# Nanobody variants against a stress-response A/B barrel protein

The target was the stress-response A/B barrel domain-containing protein from Actinomycetota.

Target sequence: MLNHVVLMKFSDPGDAPVARDLLEGLKDRIGQIRELTVGLDTTGSALSYDLCLVTVHESADDLRGYQDHPAHLEVAGWIRPRLAARAVVDHES

Starting nanobody, numbered sequentially along the chain: QLQLVESGGGLVQAGGSMRLSCAASRNLFGFYMGWHRQAPGKQRELVAKIASRSTDYADSVKGRFTISRDNTKNTVYLQMNSLKVEDTAVYYCAARDLLTGENYWGQGTQVTVSS

This is the structural model for those sequences.
Amino acid sequence: MLNHVVLMKFSDPGDAPVARDLLEGLKDRIGQIRELTVGLDTTGSALSYDLCLVTVHESADDLRGYQDHPAHLEVAGWIRPRLAARAVVDHES
Amino acid sequence: QLQLVESGGGLVQAGGSMRLSCAASRNLFGFYMGWHRQAPGKQRELVAKIASRSTDYADSVKGRFTISRDNTKNTVYLQMNSLKVEDTAVYYCAARDLLTGENYWGQGTQVTVSS
Repeated sequence: MLNHVVLMKFSDPGDAPVARDLLEGLKDRIGQIRELTVGLDTTGSALSYDLCLVTVHESADDLRGYQDHPAHLEVAGWIRPRLAARAVVDHES
Repeated sequence: QLQLVESGGGLVQAGGSMRLSCAASRNLFGFYMGWHRQAPGKQRELVAKIASRSTDYADSVKGRFTISRDNTKNTVYLQMNSLKVEDTAVYYCAARDLLTGENYWGQGTQVTVSS
């Protein structure tokens, strides 16, 4: 299983809960997602980001299919201009 | 565009229960859904709202009302228990498209709670 882990920091922190709701909506729309979780940061330390997205996929092909899916493109299009920072780790488990 | 049609309103005795339904004309992906109400002579107020998995309620209805959504049927529900005379109002289904910021409203359904 391929784990796609994305950390996001928003220019306006109030956008993080909206992003969570949009991202959570993708699970039922995109068949290439095996698992999807979204968490909002609760500690607010100096190194903290605002949001953690984890998606689980059967393969790299499924990750690409998820990322190219029209629903993902719409959500990513809304999120991208609102980000101050983004980090990604893709790892197998 | 999104069209919203409420149903389930009517007359109910105080202490009773009623379930409102809101049928949407399309898939509700990317929408915040909610119920508002307007009593005679009062301003419209938020009653309940629902995102994908989170809900929020006005203090006056907590523990008595439950909002839910069924995305496979494009429908949102408001279960109203332990109804009071002060719950008498026109109830409106509302939607906010999170991607565009557009707001949509139904025509409303009357709920009358008699003592």

All structures and effects on binding described here were computed, not measured.

1. The first trial made A51S in the binder's CDR2, where Ala51 rested against target Asp21. It came out behind the starting design in the prediction, so the start remained the baseline. The variant could not be placed reliably on the target; a hydroxyl may have been costly to bury where a methyl group fitted.

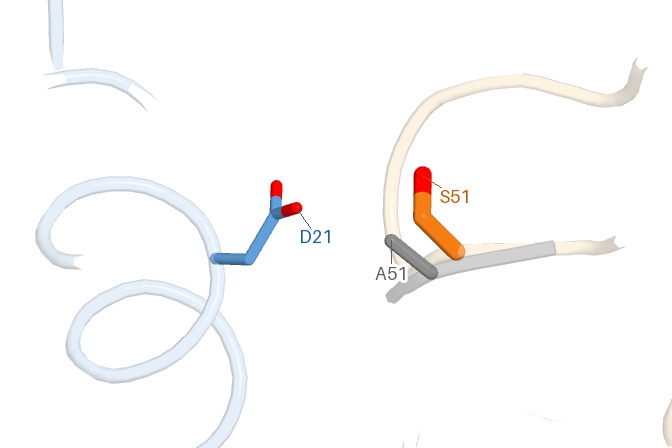
A51S beside target Asp21, with the old side chain in gray, the new one in orange and target residues in blue. These views use one predicted model apiece and draw its polar contacts as dashes; a bond that most other predictions lack is treated as absent in the text.

2. N27Y+F29Y+S52Y introduced three tyrosines. Binder Phe29 in CDR1 lay against target Gly25, Leu26, Arg29 and Ala71, while Asn27 grazed target Arg29 and Ser52 grazed target Asp21, Glu24 and Gly25. The prediction put this variant behind the baseline. No dependable binding mode emerged, perhaps because of the added bulk, though no single tyrosine could be blamed.

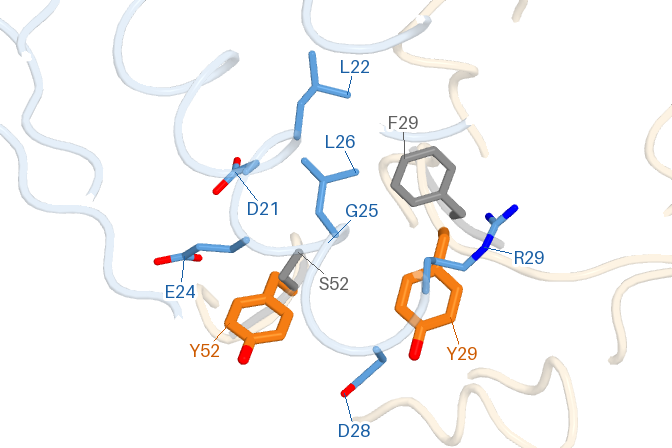
F29Y and S52Y overlaid on the baseline pose, near target Asp21, Glu24, Gly25, Leu26 and Arg29.

3. S52N changed only binder Ser52, on the fringe of target Asp21, Glu24 and Gly25. It fell behind in the prediction. Its contacts were uncertain, but there may have been little room for a larger side chain so near the target helix.

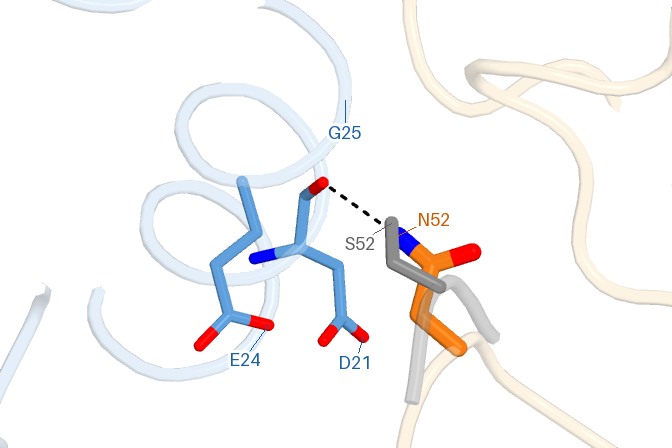
S52N with target Asp21, Glu24 and Gly25.

4. G30M added a side chain at binder Gly30, which just brushed target Leu22. The variant was predicted to trail the baseline. It had no reliable placement; methionine may have crowded the interface or disturbed a CDR1 conformation that glycine allowed.

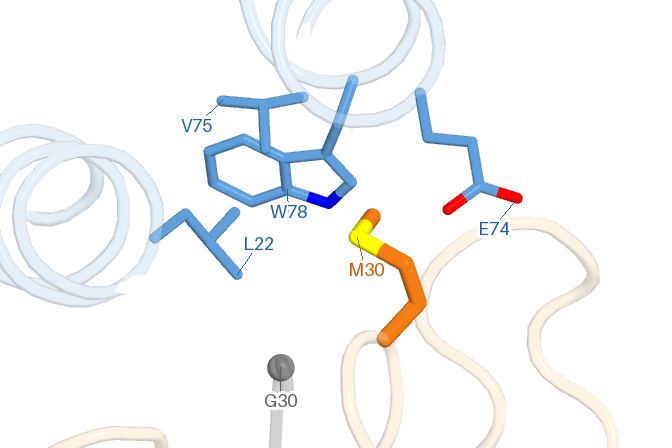
G30M with target Leu22, Glu74, Val75 and Trp78.

5. Y32D+R53L+L99D altered all three binder loops. Tyr32 hydrogen-bonded to target Asp21, Arg53 skimmed target Glu24, and Leu99 in CDR3 sat against target Leu22 and Trp78. Together the mutations came out behind in the prediction. The complex was poorly defined, and a carboxylate facing two hydrophobic residues was one plausible cause.

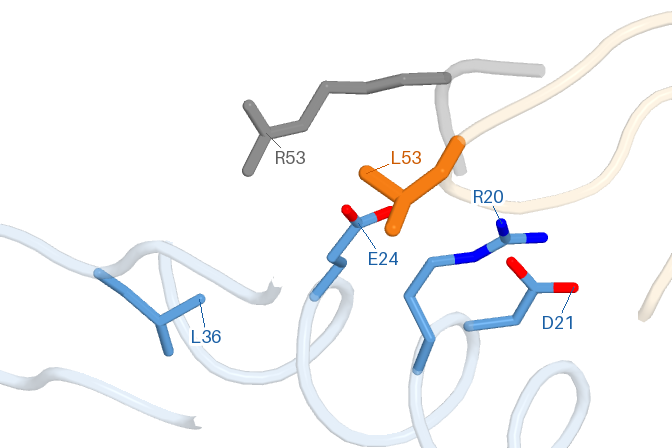
R53L overlaid on the baseline pose, near target Arg20, Asp21, Glu24 and Leu36.

6. L99F replaced the binder leucine lying against target Leu22 and Trp78. It came out far ahead in the prediction and became the baseline. Phe99 kept both contacts, reached target Glu74 and Val75, and made a backbone hydrogen bond to Trp78, while binder Leu98 gained contact with target Asp21. The larger ring probably filled the hydrophobic space between the target's helices more completely.

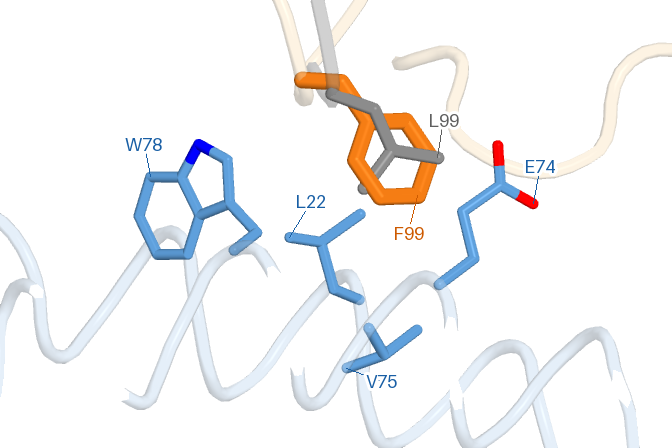
L99F with target Leu22, Glu74, Val75 and Trp78.

7. F29S removed the binder ring that covered target Gly25, Leu26, Arg29 and Ala71. The prediction left it far behind the baseline. No trustworthy pose remained, presumably because a small polar serine could not replace that broad nonpolar surface.

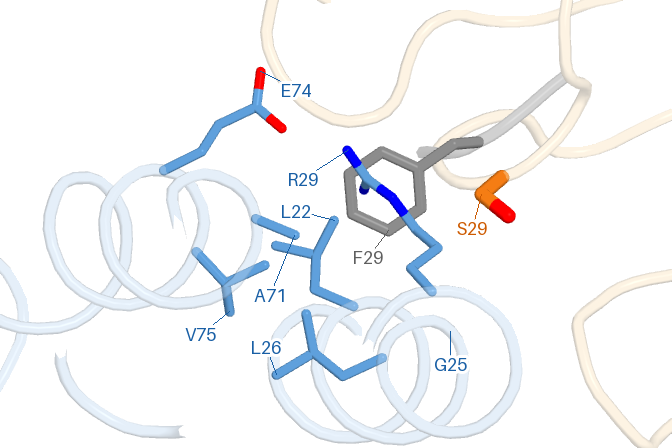
F29S with target residues including Gly25, Leu26, Arg29 and Ala71.

8. Next came G30L+Y32G+R53K+L98R. In the baseline, binder Gly30 grazed target Leu22, Tyr32 touched target Asp21, Arg53 leaned on target Glu24, and Leu98 met target Val18, Asp21 and Leu22. This set finished far behind in the prediction. Its contacts could not be assigned; a charge at the largely hydrophobic site of Leu98 or bulk at position 30 could have contributed.

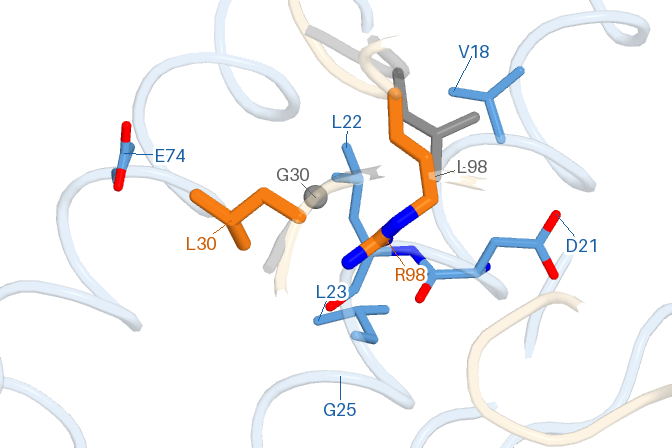
L98R and G30L overlaid on the baseline pose, near target Val18, Asp21, Leu22 and Gly25.

9. N27L+S52T+L98Y replaced binder Asn27, which hydrogen-bonded to target Arg29, along with Ser52 against target Glu24 and Leu98 against target Val18, Asp21 and Leu22. In the prediction it landed far behind. There was no clear binding mode. Leucine could not supply asparagine's side-chain hydrogen bond, and the other two mutations added bulk, but these possible costs were not separated.

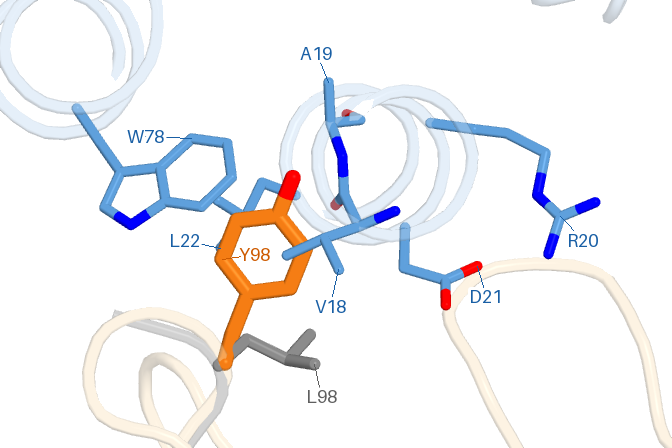
L98Y overlaid on the baseline pose, near target Val18, Asp21, Leu22 and Trp78.

10. F99I exchanged the binder ring nestled among target Leu22, Glu74, Val75 and Trp78 for isoleucine. It dropped far behind in the prediction, with no reliable placement. Since leucine had also done less well here, hydrophobicity alone seemed insufficient, and the ring's reach and flat shape probably mattered.

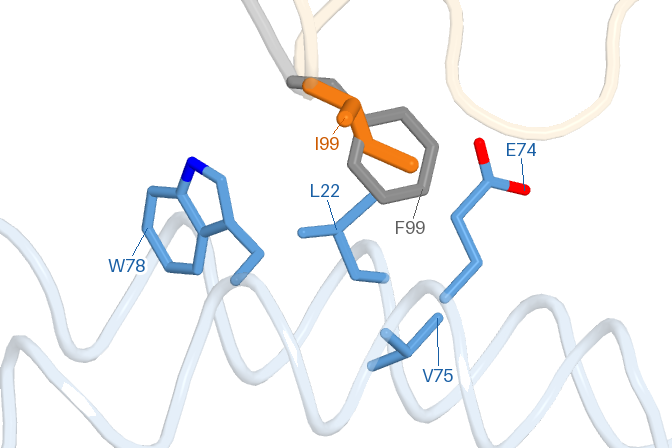
F99I with target Leu22, Glu74, Val75 and Trp78.

11. F29V put valine in place of binder Phe29, which spanned target Gly25, Leu26, Arg29 and Ala71. The predicted result was far behind the baseline. The pose was uncertain, but valine, although nonpolar, was probably too short to cover this patch, as serine had been.

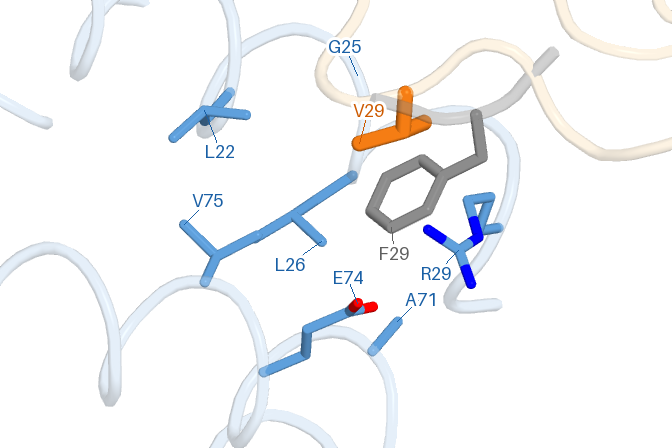
F29V with target residues including Gly25, Leu26, Arg29 and Ala71.

12. S52A took the hydroxyl off binder Ser52, which lay against target Glu24. It came out ahead in the prediction and was carried forward with Phe99. Ala52 touched the same residue, so the contacts did not explain the gain. Possibly a methyl group was easier to shield from water in this tight spot.

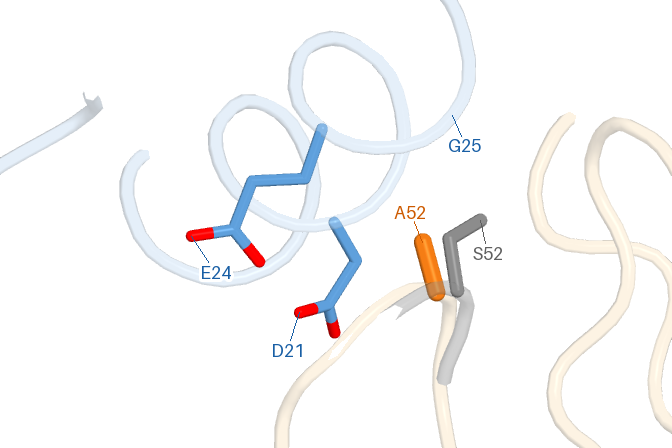
S52A with target Asp21, Glu24 and Gly25.

13. N27D+S54K+L98I followed. Binder Asn27 hydrogen-bonded to target Arg29, Ser54 lightly touched target Arg20, Asp21 and Glu24, and Leu98 rested on target Val18 and Leu22. The prediction placed the trio ahead, making it the baseline. Asp27 formed a salt bridge with target Arg29, Lys54 lay along target Arg20, and Ile98 kept only target Leu22. Binder Tyr32 also regained its hydrogen bond to target Asp21. Charge pairing might have helped, but this trial isolated no mutation.

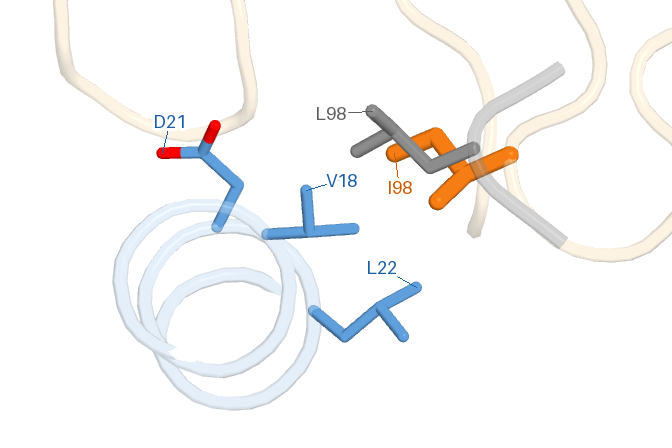
L98I with target Val18, Asp21 and Leu22.

14. D27N reverted the binder aspartate that was salt-bridged to target Arg29. It came out about level in the prediction, and the baseline kept Asp27. Asn27 made a hydrogen bond to the same arginine, suggesting that either polar partner served and that the salt bridge alone did not explain the previous gain.

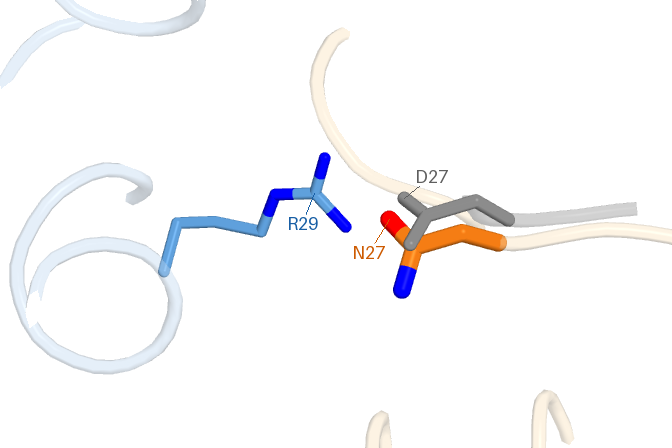
D27N with target Arg29.

15. F29H+Y32L+R53D+I98L changed four binder residues. Phe29 covered its patch, now including target Val75; Tyr32 hydrogen-bonded to target Asp21; Arg53 formed a salt bridge with target Glu24; and Ile98 touched target Leu22. The combination came out far behind in the prediction. No convincing complex was obtained. A more polar ring at 29 and an acid facing Glu24 were reasonable suspects, neither tested alone.

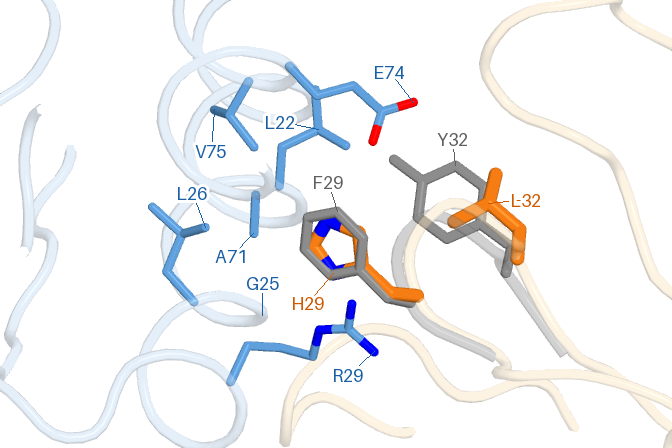
F29H and Y32L overlaid on the baseline pose, with target Gly25, Leu26, Arg29, Ala71 and Val75.

16. Y32R+A52R+F99Y involved binder Tyr32 on target Asp21, Ala52 on target Glu24, and Phe99 among target Leu22, Glu74, Val75 and Trp78. The prediction ranked it far behind, and its placement was unresolved. Despite the nearby acids, arginine may have been too large for position 52, and the hydroxyl at 99 may have been awkward to bury.

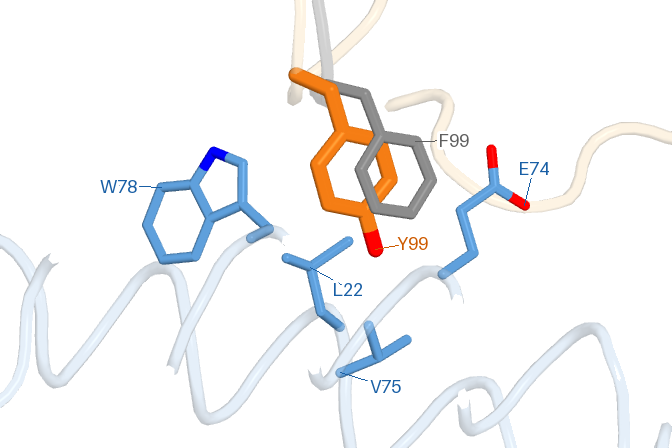
F99Y overlaid on the baseline pose, near target Leu22, Glu74, Val75 and Trp78.

17. A52I+R53K+K54F+I98D replaced binder Ala52 and Arg53, both against target Glu24, plus Lys54 on target Arg20 and Ile98 on target Leu22. This variant ended far behind in the prediction. With no dependable pose, the likeliest explanations were an acid facing Leu22 and crowding at position 52.

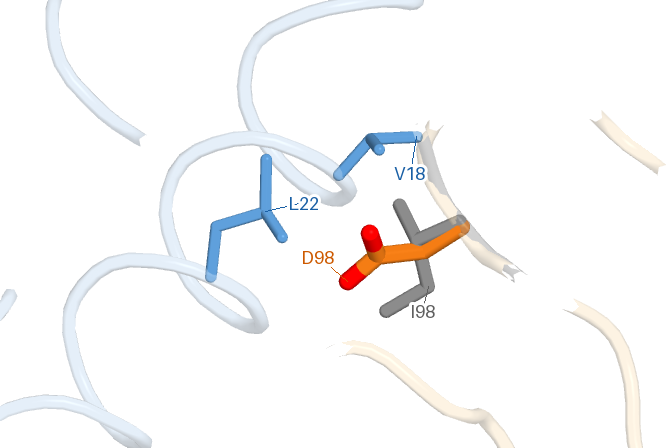
I98D overlaid on the baseline pose, near target Val18 and Leu22.

18. F31L+Y32L+K54S+I98L paired two CDR1 mutations with two reversions. Binder Phe31 had no lasting target contact, Tyr32 hydrogen-bonded to target Asp21, Lys54 touched target Arg20, and Ile98 touched target Leu22. The set came out ahead in the prediction and became the baseline. Neither Leu31 nor Leu32 consistently touched the target, but Ser54 hydrogen-bonded to target Asp21, Leu98 met target Val18 and Leu22, and binder Arg53 gained a hydrogen bond to the backbone of target Leu36. Smaller CDR1 side chains may have let CDR2 settle differently, although the credit could not be divided.

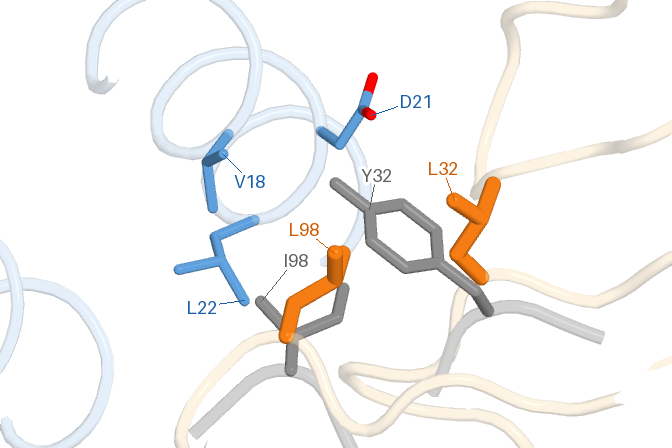
I98L and Y32L with target Val18, Asp21 and Leu22.

The best design overall was that of trial 18, which carried N27D+F31L+Y32L+S52A+L99F relative to the start. It came out far ahead of the start in the prediction, with a confidently modelled interface.

Final sequence: QLQLVESGGGLVQAGGSMRLSCAASRDLFGLLMGWHRQAPGKQRELVAKIAARSTDYADSVKGRFTISRDNTKNTVYLQMNSLKVEDTAVYYCAARDLFTGENYWGQGTQVTVSS

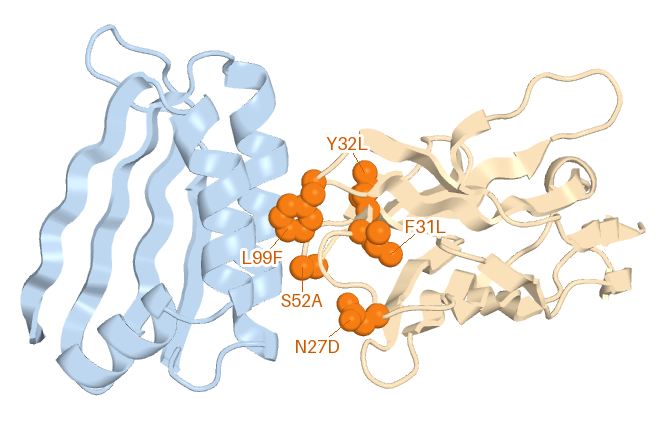
The final complex, with the target in pale blue, the binder in pale orange and side chains that differ from the start as orange spheres.

Against this target, the predictions favored two binder phenylalanines: Phe29 on target Gly25, Leu26, Arg29 and Ala71, and Phe99 on target Leu22, Glu74, Val75 and Trp78. Single mutations supported both. Binder position 98 suited an aliphatic residue, with leucine reaching both target Val18 and Leu22.

Around that core, the predictions preferred alanine at binder positions 51 and 52, against target Asp21 and Glu24, and accepted either aspartate or asparagine at 27, facing target Arg29. Binder Arg53 and Ser54 supplied hydrogen bonds to the target's Leu36 backbone and Asp21, respectively, though those positions were varied only in combinations. Tyrosine at binder position 32 was dispensable in the final setting.

The clearest things to avoid in the binder were smaller replacements for either phenylalanine, serine at 51, and added bulk at 30 or 52. On the weaker evidence of combined mutations, the predictions also disfavored a charge at 98 or 99 and more polar rings at 29 or 99.